# A nanobody against the twitching motility protein PilT

Target, PilT from a Tissierellia bacterium (possibly a single domain): MVKIIAGGKGSGKTKRMIRMANEVAVDPHGSLFFIDGGNRNIFELNRNIRFINTDEFKINTPDLLYGFLCGILAGDYDTEKVYIDGIDYVGNLDSQALEEFIQKLEKLSKDNSVEFFLCFTTDEEQLTPANKERLI

Starting nanobody: QVKLQESGGGLVQPGESLTLSCAVSVRLSSFVMLGWYRQAPGKQREMVASILRNGEGFYLDSVKGRFTVSRDNTKNTVKLQMNSLKPEDTAIYYCNAIGLEGGEFKAYWGQGTQVTVSS

Predicted structure:
């Protein structure tokens, strides 16, 4: 299952996702990963959460991000949840490209029994109907 | 100690092909991901291609369809087949390996090999 946290810049999306991740980290049932394009959030996360800075790996396209996520799951079969803070570092995705990426994540989620949480800046009215159904 | 050594770089004309090779000092199964990065003059290093244990490859959009990453687990080598080369592909190419050790990802890098596509 892929869940979306959307809203405008400064709407508290990242803070909300950090709180959700930290709540799960108190008693996790598997590995927790938090993926971000920078290091500014690392000190707000519970130490049980594995932090990944995509800039260290120069991940800058959706295909490369998807391959990296596959690599995480291949390296840790006990992964429970993956939190992704933004996707602007993979370029500007129009609504169709975003939906195609999220459908790849849905398949990855089903095949590996992993929950994805995706946080990004957008106007909720610009989301596809399928992505509106993923809003939390 | 993990060591990565690239070979196969050189000077080519536009439209030509090159094959880069990376010799890895340990079994490739030690890594969750292997791949290639490049750095053009005055640019930041960028991931070009990656390959998983199962052989599935992922690519930078500008090289997709022209470049193919592969791995030979018997010879402990990773290759990058570069077809239809363009001047914008000119860069130092680096082999990269990523392992998961104690719950943390570790990246290993080669020294790099120069690819120059004349204009």
């Amino acid at each position: 299952m892929v869940k979306i946290i959307a809203g405008g810049k400064g709407s508290g999306k990242t803070k909300r996702m950090i709180r959700m991740a930290n709540e799960v980290a108190v008693d996790p049932h598997g590995s927790l990963f938090f993926i971000d394009g920078g290091n500014r959030n690392i000190f707000e996360l519970n130490r049980n959460i594995r932090f990944i800075n995509t800039d260290e790996f120069k991940i800058n396209t959706p295909d490369l991000l998807y391959g990296f996520l596959c690599g995480i799951l291949a390296g840790d079969y006990d992964t429970e949840k993956v939190y992704i803070d933004g996707i602007d570092y993979v370029g500007n995705l129009d609504s169709q490209a975003l939906e195609e990426f999220i459908q790849k994540l849905e398949k990855l989620s089903k095949d590996n029994s992993v929950e994805f949480f995706l946080c990004f800046t957008t106007d909720e009215e610009q989301l596809t109907p399928a992505n509106k159904e993923r809003l939390i | 100690q993990v060591k990565l050594q690239e070979s196969g770089g050189g000077l080519v004309q536009p439209g030509e092909s090159l094959t880069l090779s990376c010799a890895v000092s340990v079994r490739l199964s030690s890594f969750v991901m292997l791949g290639w990065y490049r750095q053009a003059p005055g640019k930041q290093r960028e991931m070009v291609a990656s390959i998983l244990r199962n052989g599935e490859g992922f690519y930078l959009d500008s090289v997709k369809g022209r470049f193919t990453v592969s791995r030979d687990n018997t010879k402990n080598t990773v290759k990058l087949q570069m077809n239809s080369l363009k001047p914008e592909d000119t860069a130092i190419y680096y082999c990269n390996a990523i392992g998961l050790e104690g719950g943390e990802f570790k990246a290993y890098w080669g020294q790099g090999t120069q690819v120059t596509v004349s204009s």

The site centres on a target helix carrying D63, L64, Y66, G67, F68, C70, G71, I72, A74 and G75, with D76 just beyond it. Alongside lie E56, F57 and K58, and the strand residues F33, R50 and I52. Both chains are numbered sequentially, without an antibody numbering scheme.

All structures and binding outcomes here are computer predictions, and none has been measured. Each step changes the reference, meaning the best design so far.

## CDR3 and CDR1 along the target helix

Imagine a nanobody that differs from the starting design only by L100A. How does its predicted affinity compare?

Prediction: It is roughly unchanged. Binder L100, in CDR3, rests against target G75 and D76, whereas alanine only grazes G75. The leucine's extra reach appears to add little here. The reference keeps L100.

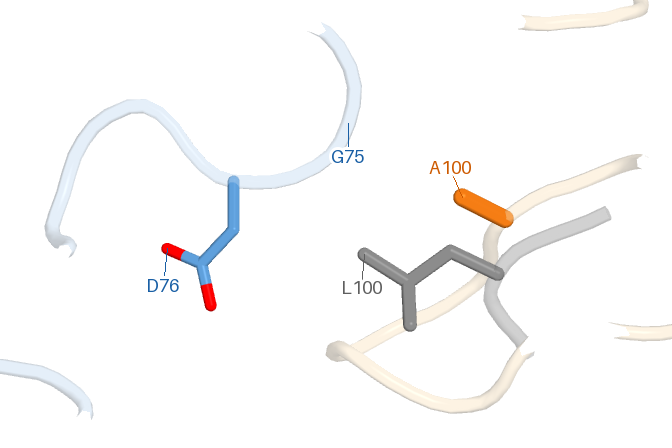
Binder change L100A beside target G75 and D76, with the old side chain in gray, the new one in orange and target residues in blue. Each close-up shows one of several predicted models, with close polar atoms joined by dashes; the text goes by what most predictions agree on, which may be fewer bonds.

Is the M33I variant predicted to be better, worse or tied?

Prediction: Better. In CDR1, methionine lies against target F68, and isoleucine keeps that contact while adding G71. Glycine leaves the helix surface open, which may suit a compact hydrophobic neighbor. Binder K64 also gains packing against target D63. M33I is carried forward.

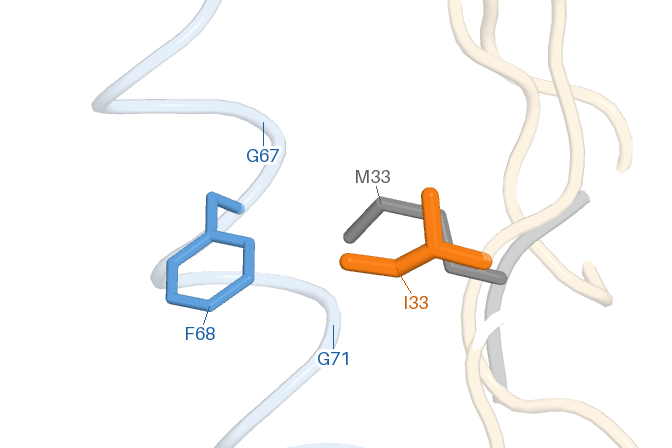
Binder change M33I with target G67, F68 and G71.

Judge the variant combining I33V, S50V and Y59W: does predicted binding drop?

Prediction: Yes, it drops sharply. In the reference, binder I33 covers target F68 and G71. In CDR2, S50 brushes target L64 and the backbone of Y59 hydrogen-bonds to target D63. The variant has no reliably modelled position on the target, so there are no new contacts to compare, and no single change can be blamed. All three are discarded.

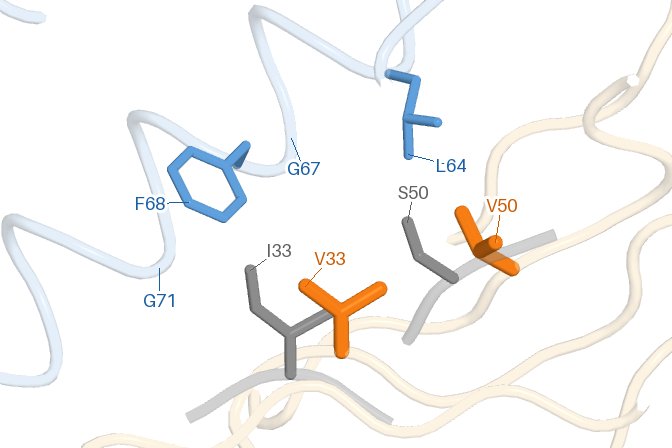
Binder changes I33V and S50V with target L64, G67, F68 and G71.

## CDR3 around target F57

Is A107Q a neutral change as far as predicted binding goes?

Prediction: No, it is beneficial. Alanine at this CDR3 position hardly reaches target F57. Glutamine lies against that ring and hydrogen-bonds to the backbone of target E56, a natural use of a long side chain tipped with an amide. These gains seem to outweigh the loss of packing between binder V32 and target G71, and between binder K64 and target D63. Q107 joins the reference.

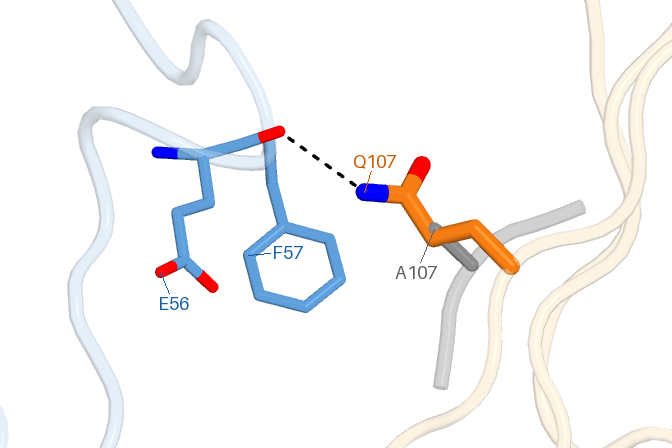
Binder change A107Q with target E56 and F57.

If F105P is made, would you expect a stronger or weaker binder?

Prediction: Much weaker. Binder F105 sits against the hydrophobic target residues I52, F57 and I72, and the smaller proline loses I72. Although binder V32 regains target G71, binder Y59 loses its hydrogen bond to target D63, binder D61 leaves target T61, and binder L100 leaves target G75. Such scattered losses suggest that proline, which restricts the backbone, shifts how this version of the nanobody sits. F105 stays.

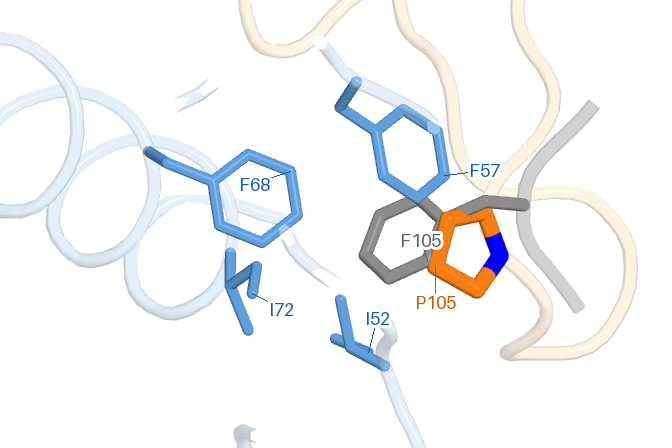
Binder change F105P with target I52, F57, F68 and I72.

## CDR2 from target D63 to G75

Is S50P a predicted upgrade?

Prediction: No, a downgrade. Proline makes fuller contact with target L64 than serine does, but binder F58 and Y59 both lose their hold on target D63. Binder D61 leaves target T61 and approaches D63, bringing negative charges together. Proline lacks a backbone NH and may distort this part of the nanobody. The reference keeps S50.

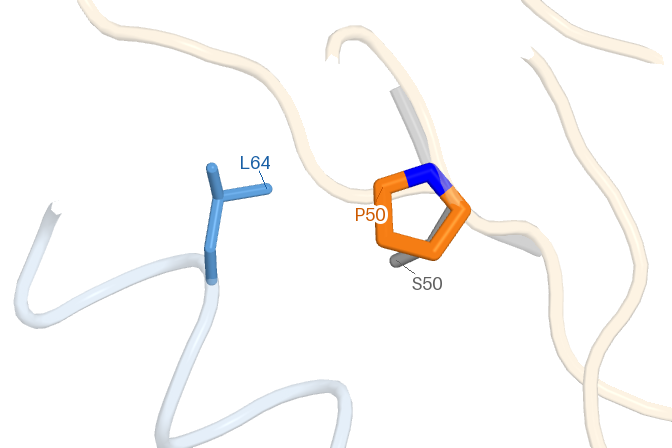
Binder change S50P with target L64.

Suppose the only difference from the reference is F58Y. What happens to predicted affinity?

Prediction: It stays comparable. At binder position 58, either ring lies against target D63, Y66 and G67. The added hydroxyl gains no hydrogen bond to the target, so the shared ring probably does the work. F58 remains.

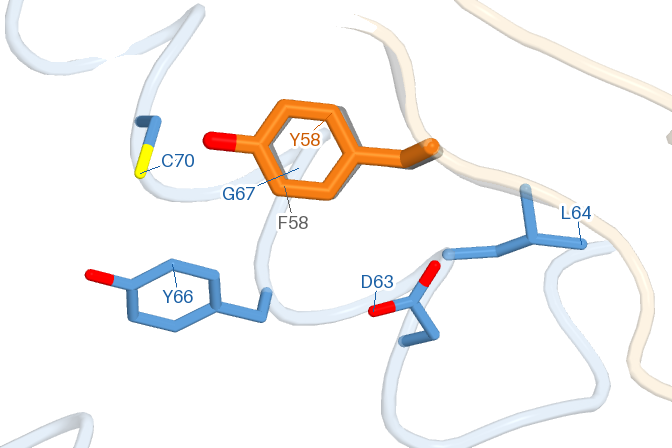
Binder change F58Y with target D63, L64, Y66, G67 and C70.

Which label fits the predicted binding of R53T: better, worse or tie?

Prediction: Worse, by a wide margin. Binder R53 only skims target A74 and G75 in this reference, yet with threonine the complex cannot be modelled with confidence. Such light contact does not explain the loss. Arginine's reach or charge may matter, since it hydrogen-bonds to the target A74 backbone in the starting design. R53 is retained.

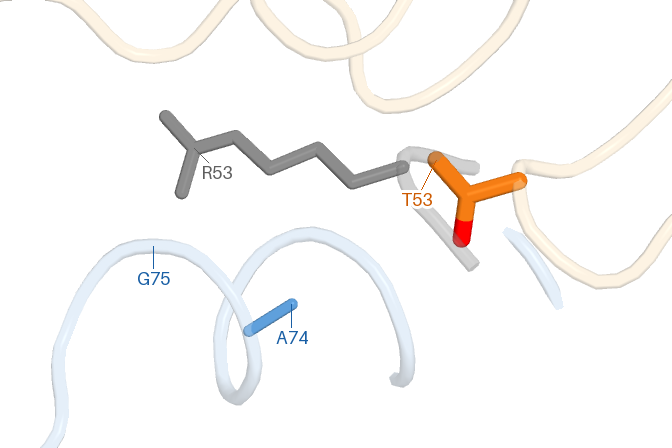
Binder change R53T with target A74 and G75.

Does predicted binding fall with Y59F?

Prediction: No, it holds steady. Binder residue 59 hydrogen-bonds to target D63 through its backbone, and the bond survives removal of the side-chain hydroxyl. The reference keeps Y59.

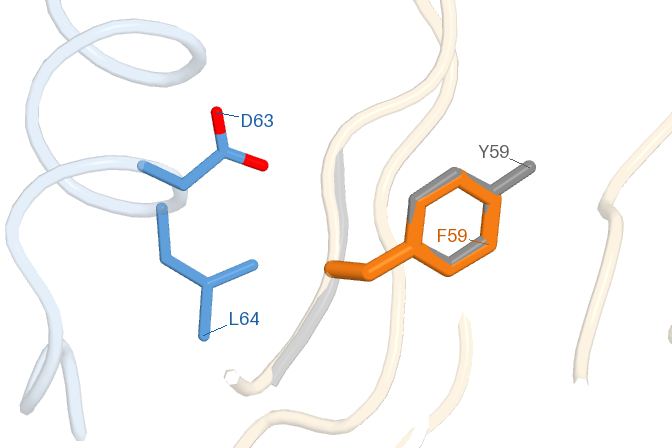
Binder change Y59F with target D63 and L64.

## CDR3 near target R50 and D76

Is G103Y neutral for predicted binding?

Prediction: Yes, neutral. Binder G103 makes only glancing contact with target R50, while tyrosine settles against it. Aromatic rings often pair well with arginine, but the added contact brings no clear benefit here. G103 stays.

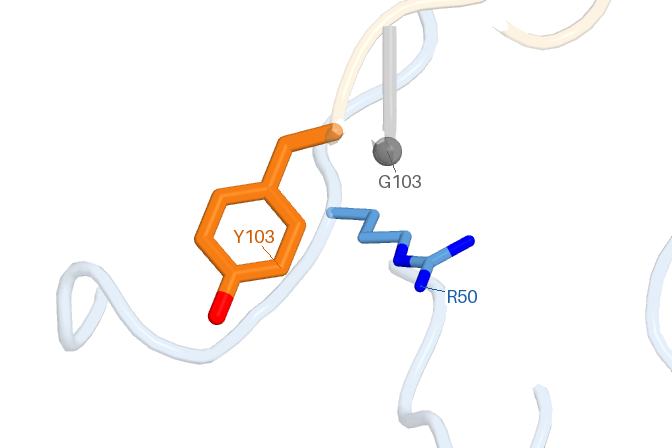
Binder change G103Y with target R50.

With G103E, is the nanobody expected to bind more strongly or more weakly?

Prediction: Far more weakly. Glutamate might seem a natural partner for target R50, but it forms no salt bridge and, like glycine, scarcely touches it. Binder V32 gains target G71, while the Y59 hydrogen bond to target D63 and the binder D61 contact with target T61 disappear. Because tyrosine is tolerated, charge is a likelier cause than size, especially beside the acidic binder E104. The change is dropped.

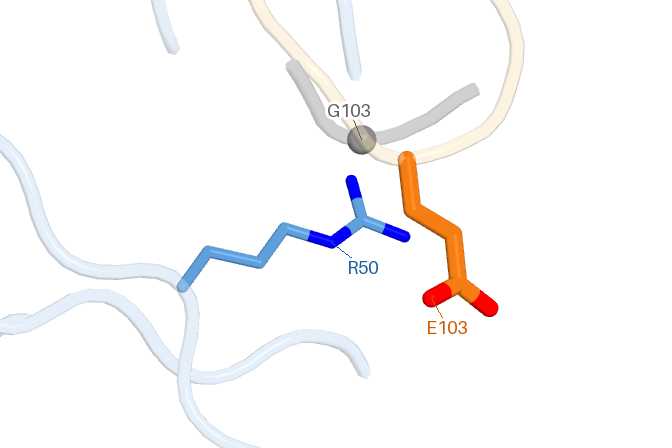
Binder change G103E with target R50.

Does L100Q count as a predicted upgrade?

Prediction: No, a severe downgrade. Leucine rests on target G75 and D76, but the glutamine variant finds no dependable binding arrangement. Alanine is tolerated here, so lost leucine packing is unlikely to be the whole reason. A polar amide may be costly near target F33 and I72. L100 remains.

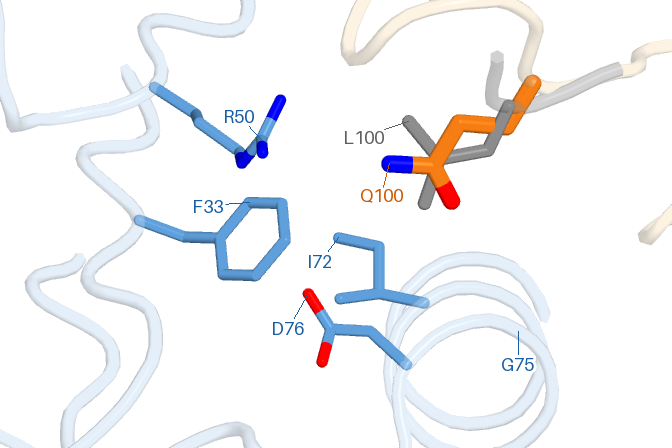
Binder change L100Q with target F33, R50, I72, G75 and D76.

## The three CDRs across the site

Picture the reference with I33L, G99K and E104R together. How does predicted affinity compare?

Prediction: It is higher. Binder L33 keeps target F68 but gives up G71, which binder V32 now covers. Binder R53 regains its hydrogen bond to the target A74 backbone. CDR3 positions 99 and 104 make no consistent target contact before or after, though the new residues make the loop more positive and may alter its shape. The credit cannot be divided among the three changes, and all are carried forward.

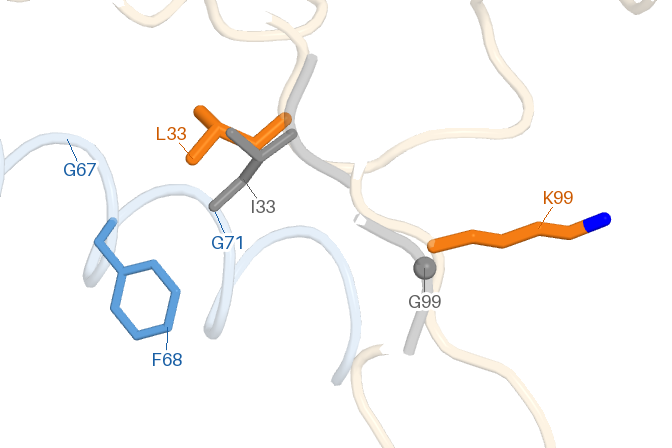
Binder changes I33L and G99K with target G67, F68 and G71.

On this reference, is Y59F predicted to be better, worse or tied?

Prediction: Tied. The backbone hydrogen bond to target D63 persists, and binder K64 picks up a contact with D63 to no clear effect. Again the hydroxyl seems dispensable. Y59 stays.

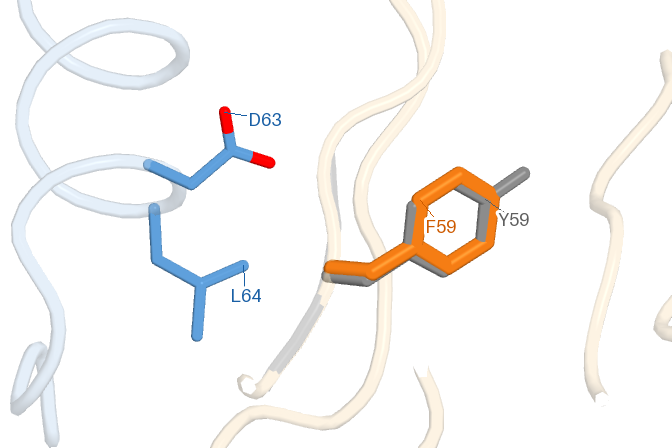
Binder change Y59F with target D63 and L64.

Now judge F105P on the same reference: does predicted binding drop?

Prediction: No, it climbs. Here binder F105 contacts target F33, I52 and I72. Proline trades F33 for F57 and keeps the other two, while the backbone of binder G103 gains a hydrogen bond to target R50. Binder R53 loses its bond to target A74, binder F58 leaves target L64, and binder D61 leaves target T61.

Unlike in the earlier F105P step, the target I72 contact and the Y59 bond to target D63 both survive. The two references differ only by I33L, G99K and E104R, so something in that set presumably lets the loop accommodate proline. P105 is kept.

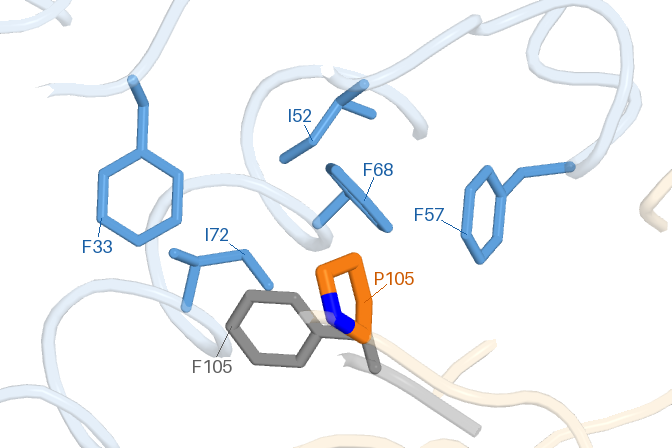
Binder change F105P with target F33, I52, F57, F68 and I72.

## What the target asks of a binder

The best design carries M33L, G99K, E104R, F105P and A107Q. It has a confidently modelled interface and is predicted to bind far better than the start.

Its sequence: QVKLQESGGGLVQPGESLTLSCAVSVRLSSFVLLGWYRQAPGKQREMVASILRNGEGFYLDSVKGRFTVSRDNTKNTVKLQMNSLKPEDTAIYYCNAIKLEGGRPKQYWGQGTQVTVSS

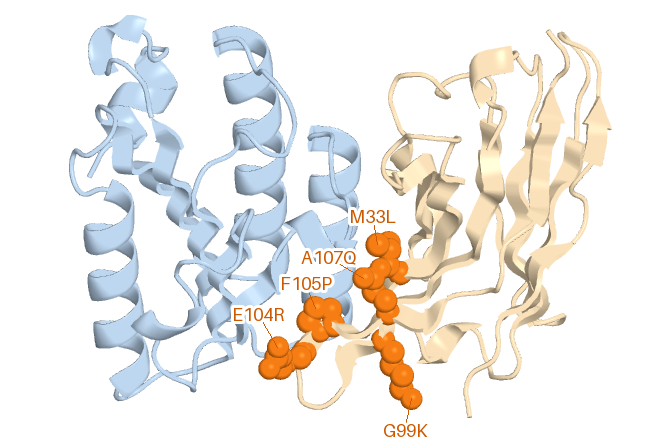
The whole final complex, with the target in pale blue, the binder in pale orange and side chains that differ from the start as orange spheres.

The predictions favor hydrophobic cover along the target helix. Binder V32 meets target G71, L33 and I98 meet F68, L52 meets C70, and framework M47 and L60 meet L64. Either phenylalanine or tyrosine suits binder position 58, against target Y66 and G67, and either leucine or alanine suits position 100, near target G75.

Target F57 is a second focus, contacted by binder Y37, I98, P105 and Q107. Position 107 favors glutamine over alanine. Position 105 takes a nonpolar residue against target I52 and I72, with proline favored only in the design carrying L33, K99 and R104.

Hydrogen bonds involving backbone atoms frame these patches: binder Y37 to target F57, Q107 to target E56, G103 to target R50, and Y59 to target D63. Every variant modelled on the target without that last bond fares worse.

The predictions favor keeping binder R53 over threonine, and avoiding proline at binder position 50, glutamine at 100, glutamate at 103, and the combination of V33, V50 and W59.